Biochemist: The target is a gelsolin-like domain-containing protein from Candidatus Lokiarchaeota archaeon: MSMLEKQFLLFKIEEENEDFVEIEVEDGPIHMLLDKFFIFIIVDPEEKKIWIWHGENASIRKKFIAAQKAPEIRDNYGVDFKITAIDEGSEPSEFKKLVGL

The starting nanobody, numbered sequentially along its chain, is: QVQLVESGGGVVQPGRSLRLSCAASGFTLSSYNMGWYRQAPGKQRELVASISSVFDTTYYADSVKGRFTISRDNSKNTMYLQMNSLKPEDTAVYYCAKGIFGRSSPIEHVWGQGTQVTVSS

Predicted structure:
């Protein structure tokens, strides 16, 4: 089992319910689960980071929901977690490594 | 209406090749993450290969890496799985799929009806 699969949580933003749903990471790299029409929240407990990844075609409403929900997710882990929002196509190298790129 | 139709399965001897096709209708195949799954009798469905529309990357299960190649032809709205050096353990029904797949969440996905591949001497 890869270290990435054991340590990370992945959430997808649901526009209809204005909420999020946890996605179980399969035996593949996380980047294969990311979809350009959605926004995903990835929690990295080891580095104490929460990433909000914006798919290129994700709606403005999804971006708003993600901004509201990411702090709720952080509250389950601790105030010292840093929330960073990033866009498809502009991913930093740290994020690319995290999702298996 | 969104549809996926698999074809190209058959019975072949070990070491031979087959090419599976997945014709998509009702959506533009290149805009979505696409994948091939297989299910052998009595076993769980497993991801064999996938292609990310976001990162233009491919993924292969270890059991098929180096032998199988996923590709697509956007002009035909069709995805392919080239299967070389086939082994008896590759015997399964093969499905193409569109979407994001999770164990417990309502994830947008569509499956085809499947095409049988049988590798036997």
């Amino acid at each position: 089992m890869s270290m990435l699969e054991k340590q990370f949580l992945l959430f997808k933003i649901e526009e209809e319910n204005e909420d999020f749903v946890e996605i179980e990471v399969e035996d593949g790299p996380i980047h294969m689960l990311l979809d350009k029409f959605f926004i995903f929240i990835i929690v990295d407990p080891e580095e104490k980071k929460i990433w909000i990844w914006h798919g290129e075609n994700a709606s403005i409403r999804k971006k708003f929901i993600a901004a509201q929900k990411a702090p709720e997710i952080r509250d389950n882990y601790g105030v010292d977690f840093k929330i960073t929002a990033i866009d498809e196509g502009s991913e930093p190298s740290e994020f690319k490594k995290l999702v298996g790129l | 209406q969104v549809q996926l139709v698999e074809s190209g399965g058959g019975v072949v001897q070990p070491g031979r090749s087959l090419r599976l096709s997945c014709a998509a209708s009702g959506f533009t195949l290149s805009s979505y993450n696409m994948g091939w799954y297989r299910q052998a009798p009595g076993k769980q469905r497993e991801l064999v290969a996938s292609i990310s529309s976001v990162f233009d990357t491919t993924y292969y299960a270890d059991s098929v890496k180096g032998r199988f190649t996923i590709s697509r032809d956007n002009s035909k709205n069709t995805m392919y799985l080239q299967m070389n050096s086939l082994k008896p353990e590759d015997t399964a029904v093969y499905y193409c799929a569109k979407g994001i797949f999770g164990r417990s969440s309502p994830i947008e996905h569509v499956w085809g009806q499947g095409t049988q591949v049988t590798v036997s001497s």

Structural biologist: Every structure here is predicted, and every change in binding is computed from those structures, not measured.

Biochemist: What does S50L+F101K do?

Structural biologist: The modelled interaction stays about level, so the start remains the working design. In CDR2, L50 rests against target M32, which serine only grazed. In CDR3, position 101 trades a glancing contact with target L33 for one with E26. Binder L47 gains target D27, while binder I100 loses target F38.

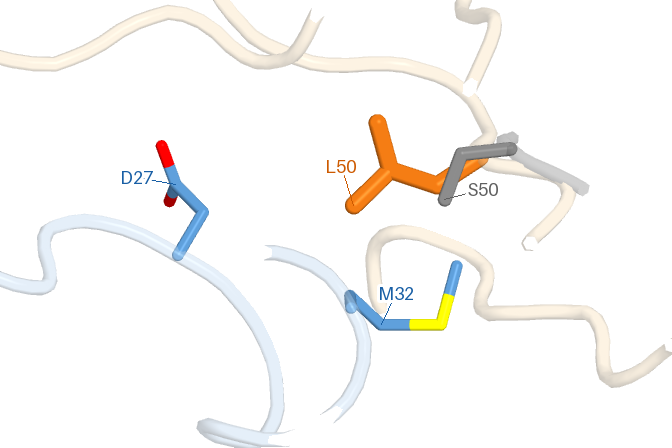
S50L near target D27 and M32, with the old side chain gray, the new one orange and target residues blue. In every panel, a dashed line is a polar contact in that particular model; the text counts only contacts that most of the models share.

Biochemist: And F55H+S104K?

Structural biologist: That is expected to hurt badly. F55 lay against target H31, L34 and L101, while S104 had no stable contact. The variant cannot be placed reliably, perhaps because polar histidine suits those leucines poorly.

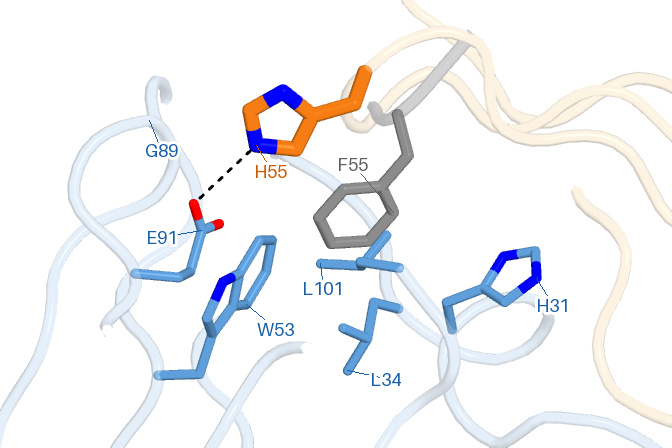
F55H among target H31, L34, W53 and L101.

Biochemist: What about Y59R+P106Y?

Structural biologist: The modelled interaction gets much weaker, and no dependable complex emerges. Y59 covered target P29 and M32, whereas P106 had no lasting partner. Swapping a ring for a charge on that nonpolar surface is a plausible cause.

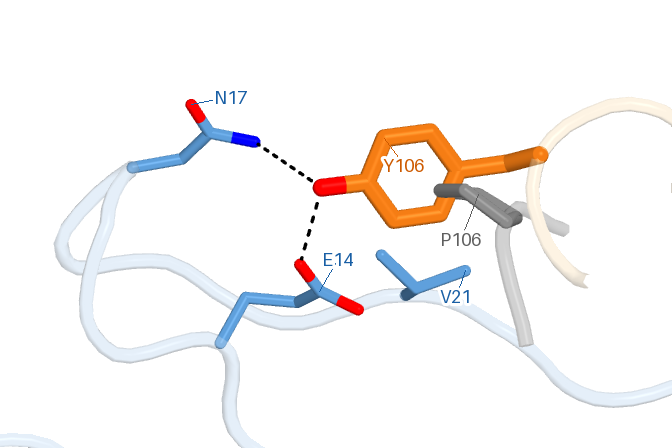
P106Y with target E14, N17 and V21.

Biochemist: How does S104N+I107K fare?

Structural biologist: It is expected to help, and becomes the working design. N104 hydrogen-bonds to the backbone of target E22, where serine held nothing steadily. K107 gives up isoleucine's contact with target I23. Nearby, binder F101 settles against target K12, D35 and F38 as binder I100 leaves D35, F38 and F40. The amide's longer reach may matter, but so may this rearrangement.

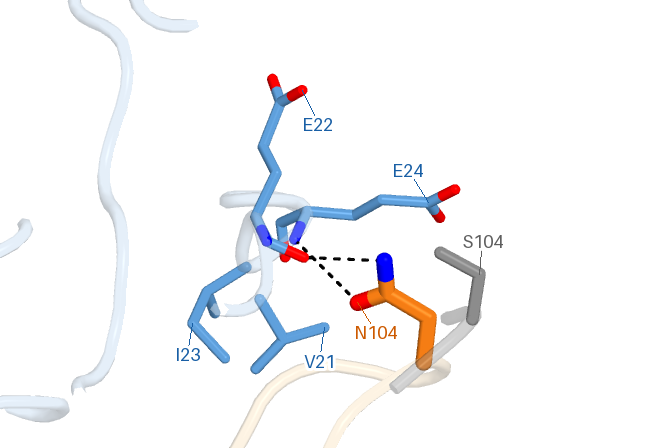
S104N beside target V21, E22, I23 and E24.

Biochemist: What happens with F55W+P106E?

Structural biologist: The modelled interaction weakens. W55 keeps target H31, L34 and L101 and adds W53, but neighbouring binder V54 loses target D35. Position 106 remains unengaged. The larger ring may disturb its neighbour, or the added negative charge may suit this acidic target poorly.

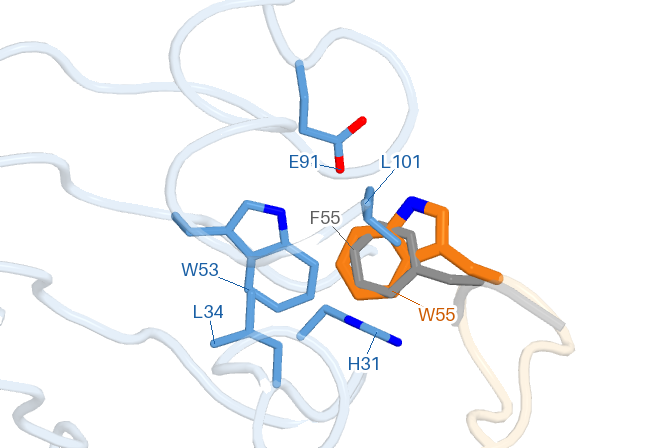
F55W among target H31, L34, W53 and L101.

Biochemist: And R103S+S105D?

Structural biologist: This pair is expected to hurt. R103 formed a salt bridge with target E26, while serine merely brushes E24. D105 turns a faint contact with target K12 into a salt bridge, but sits near the like-charged E14, which may offset the gain. Binder F101 also loses target K12 and F38.

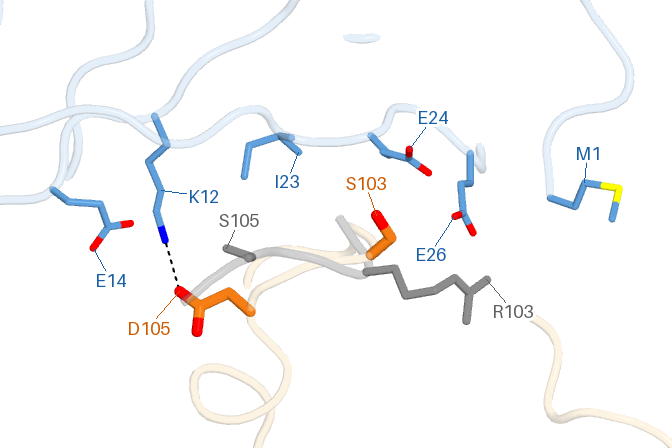
R103S+S105D with target K12, E14, E24 and E26.

Biochemist: What comes of V54R+F55R?

Structural biologist: A far weaker modelled interaction, with no trustworthy placement. V54 nestled against target D35, K36, W53 and E88, and F55 against H31, L34 and L101. Two long, charged side chains probably fit this partly hydrophobic patch badly, despite the acids around it.

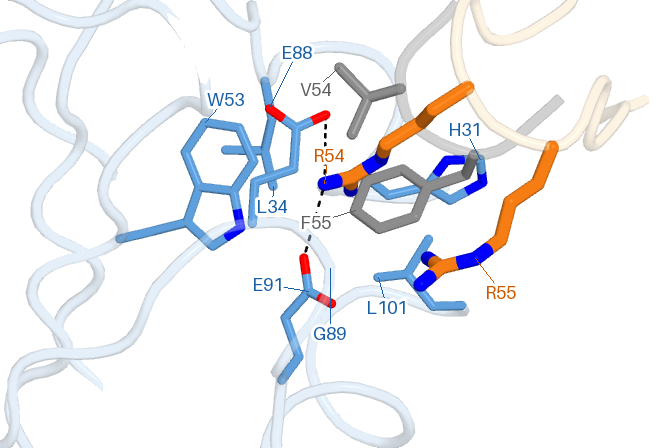
V54R+F55R near target L34, W53, E88 and L101.

Biochemist: How about F101P+R103P?

Structural biologist: Those edits are expected to hurt greatly. Position 101 loses target K12, D35 and F38, and position 103 exchanges its bridge to target E26 for a slight touch on E24. Prolines also restrict the backbone, so they may distort CDR3.

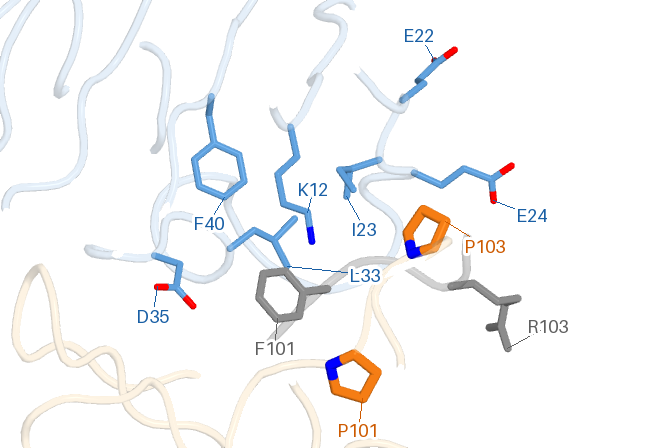
F101P+R103P with target K12, E24 and D35.

Biochemist: What does G102K+E108K give?

Structural biologist: The modelled interaction weakens sharply, and the binder's position becomes uncertain. G102 skimmed target I23, E24 and L33, perhaps leaving little room for lysine. E108, though near target E14, leaned on F38 and bridged to K12, a pairing that charge reversal would make repulsive.

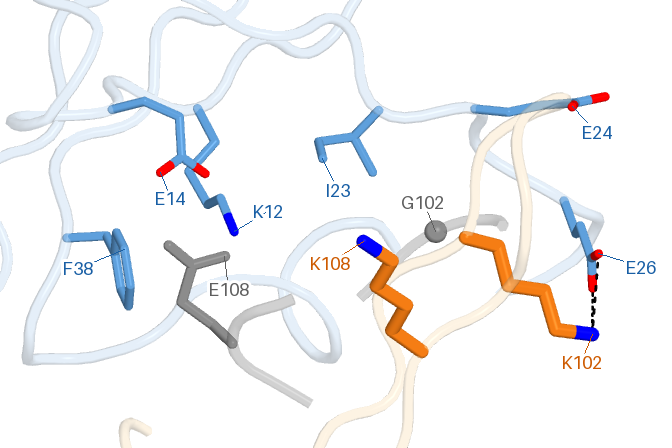
G102K+E108K near target K12, E14, I23 and F38.

Biochemist: And Y59N+E108I?

Structural biologist: It is expected to hurt severely, leaving no reliable structure to read. Asparagine lacks the ring that Y59 spread over target G28, P29 and M32, and isoleucine cannot keep the salt bridge to target K12. Either loss could be responsible.

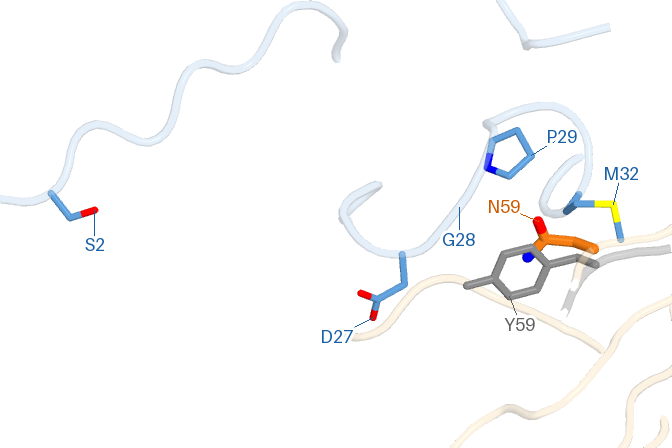
Y59N beside target G28, P29 and M32.

Biochemist: What about N33Q+G102V?

Structural biologist: The modelled interaction gets far weaker, with no settled arrangement. In CDR1, N33 hydrogen-bonded to the backbone of target M32 and L34. Such bonds need precise geometry, so glutamine may overshoot. Branched valine may also crowd the spot where G102 approached target I23.

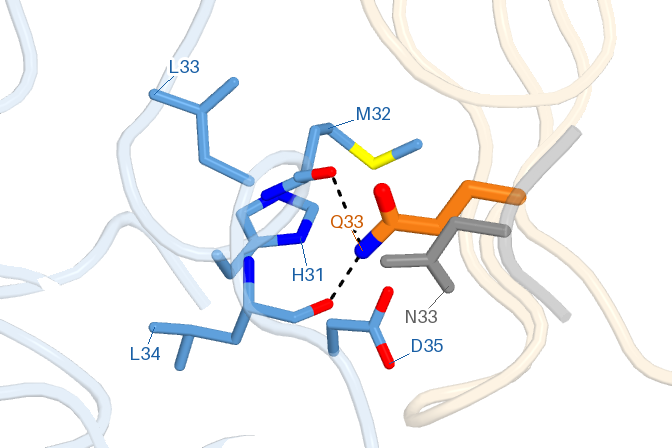
N33Q with target M32, L33 and L34.

Biochemist: How does S31D+E108D do?

Structural biologist: The modelled interaction gets stronger, making this the working design. Like serine, D31 only grazes target K36 and F37. D108 keeps the bridge to target K12 and stays near E14, but leaves F38. Binder K107 now bridges to target E14, and binder I100 meets target L33. The shorter acid may let the loop's charges pair better, though neither edit is tested alone.

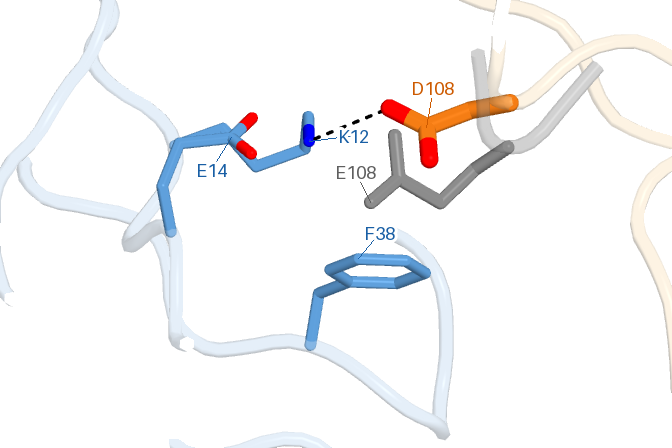
E108D beside target K12, E14 and F38.

Biochemist: And G102A+H109R?

Structural biologist: This variant is expected to help and takes over as the working design. Alanine's methyl sits against target I23, which glycine only skimmed. R109 bridges to target E26, where histidine had no steady partner. Binder D31 gains a bridge to target K36, and binder I100 recovers target D35 and F38 as binder F101 releases them and K12. Filling a small gap and pairing charges may both contribute.

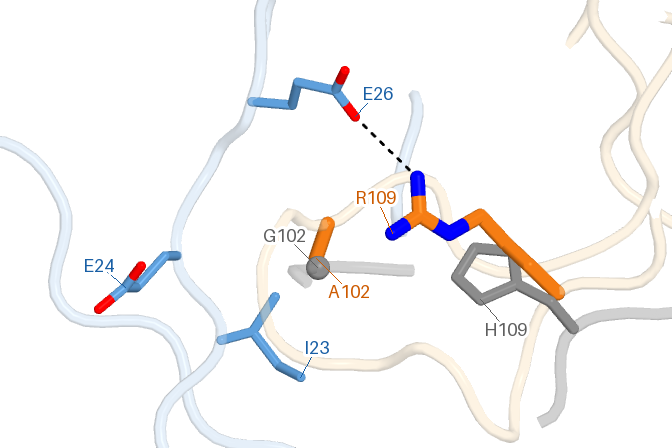
G102A+H109R with target I23, E24 and E26.

Biochemist: What happens with N33F+F55L?

Structural biologist: The modelled interaction becomes much weaker, and the complex is no longer predicted with confidence. Phenylalanine's side chain cannot make N33's bonds to the backbone of target M32 and L34. Leucine may also cover target H31, L34, E91 and L101 less well than F55 did.

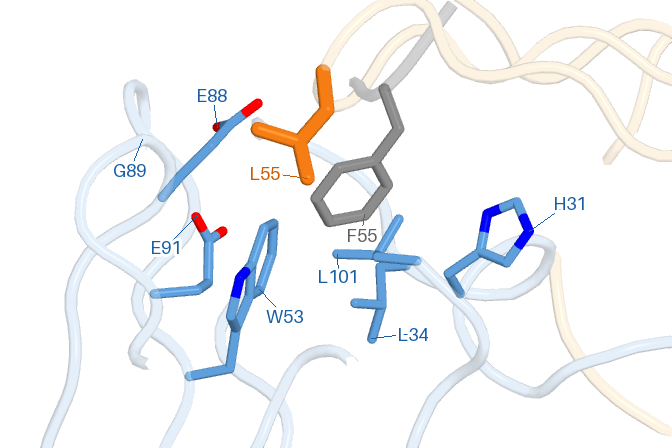
F55L among target H31, L34, E91 and L101.

Biochemist: How about A102G+N104G?

Structural biologist: That is expected to hurt. Position 102 loses its snug contact with target I23, and position 104 its hydrogen bonds to the backbone of target E22 and E24. Binder F101 again replaces I100 at target D35, and binder R109 loses target E26. Two glycines may leave the loop too loose.

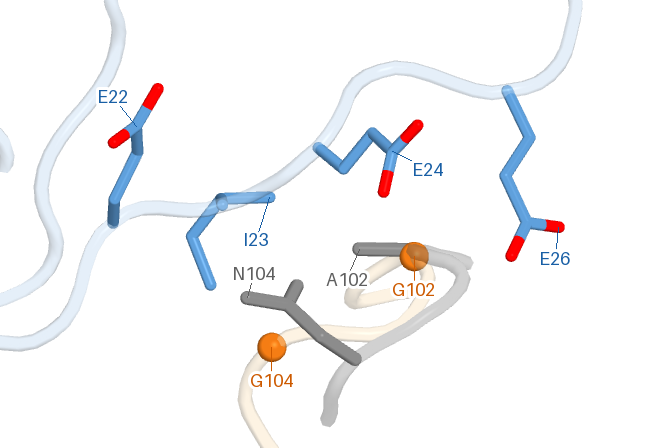
A102G+N104G beside target E22, I23, E24 and E26.

Biochemist: And S52W+V54G?

Structural biologist: The modelled interaction weakens greatly, without a credible placement. Small S52 already sat against target M32, so tryptophan may not fit. Glycine removes the side chain that met target D35, K36, W53 and E88.

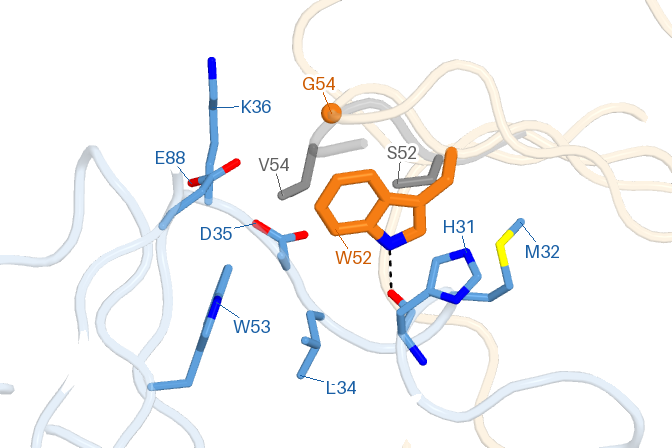
S52W+V54G near target M32, D35, K36, W53 and E88.

Biochemist: What does F55Y+S105A do?

Structural biologist: It is expected to hurt. Y55 retains phenylalanine's contacts and adds hydrogen bonds to target W53 and E91, while position 105 still just brushes target I23. Binder R109 loses its bridge to target E26. The new bonds may not repay the cost of stripping water from the hydroxyl.

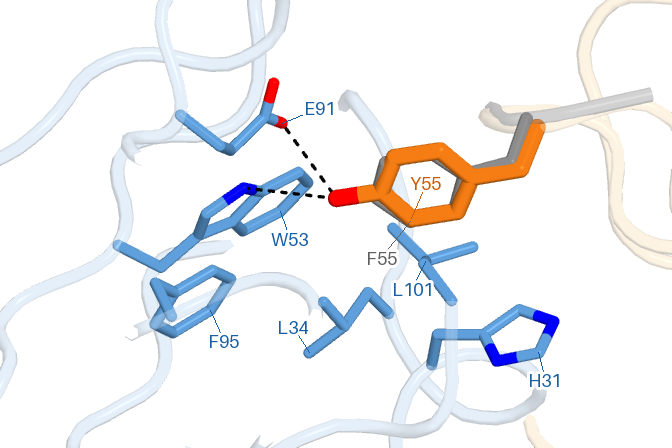
F55Y with target L34, W53, E91 and L101.

Biochemist: What about F55T+I100L?

Structural biologist: The modelled interaction gets weaker. Of F55's target partners, T55 keeps only L101. L100 holds target F38 but trades K12 and D35 for L33 and F40. Despite gains elsewhere, the salt bridge to target K36 and hydrogen bonds to target M32 and H31 disappear. Threonine may be too small for this patch.

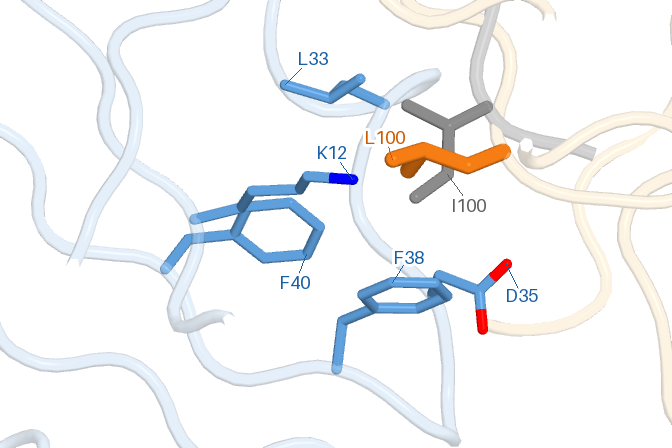
I100L among target K12, L33, D35, F38 and F40.

Biochemist: And F55Y+P106E?

Structural biologist: This is expected to hurt. Y55 again adds bonds to target W53 and E91, and E106, like proline, finds no steady partner. Binder R103 gains a bridge to target E26 but loses its backbone bond to E24, while binder D31 and R109 lose their bridges. Both tyrosine variants fall behind, which suggests, without proving, that the hydroxyl is unwelcome.

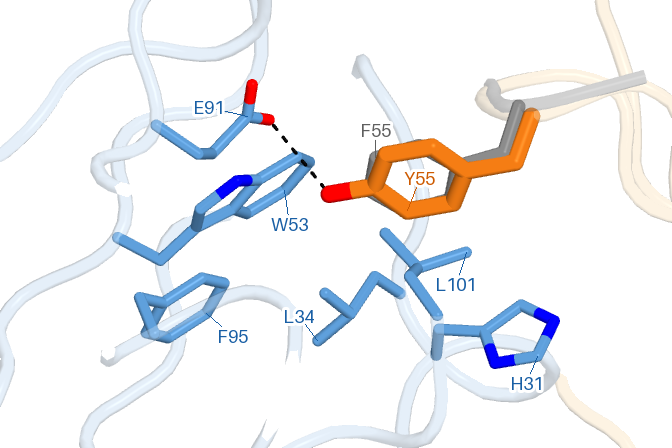
F55Y near target H31, W53, E91 and F95.

Biochemist: Which design comes out best overall?

Structural biologist: The one carrying S31D+G102A+S104N+I107K+E108D+H109R. Its interface is confidently predicted, and its modelled interaction is far stronger than the start's. Its sequence is: QVQLVESGGGVVQPGRSLRLSCAASGFTLSDYNMGWYRQAPGKQRELVASISSVFDTTYYADSVKGRFTISRDNSKNTMYLQMNSLKPEDTAVYYCAKGIFARNSPKDRVWGQGTQVTVSS

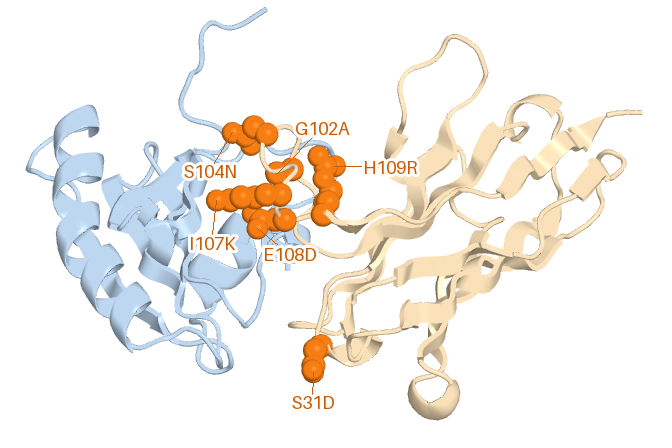
The final complex, with the target pale blue, the binder pale orange and side chains that differ from the start as orange spheres.

Biochemist: So what does this target want from a binder?

Structural biologist: The edits come in pairs, so preferences at single positions are inferences. In CDR2, the predictions favor well-fitted, uncharged side chains: F55 against target L34 and L101, V54 by target W53, and small S52 and aromatic Y59 at target M32. In CDR3, they favor hydrophobic I100 by target F38 and a small alanine at 102 against target I23.

They also favor asparagines at binder 33 and 104 to hydrogen-bond with the target's backbone, and complementary charges around them. Binder D31 and D108 pair with target K36 and K12, while binder R103, K107 and R109 pair with target E24, E14 and E26, respectively.

They argue against replacing binder F55, N33 or Y59, adding much bulk at 52 or 102, removing the acid at 108, or putting prolines at 101 and 103. An added contact is not enough by itself, since several variants gain one, lose others elsewhere and end with a weaker modelled interaction.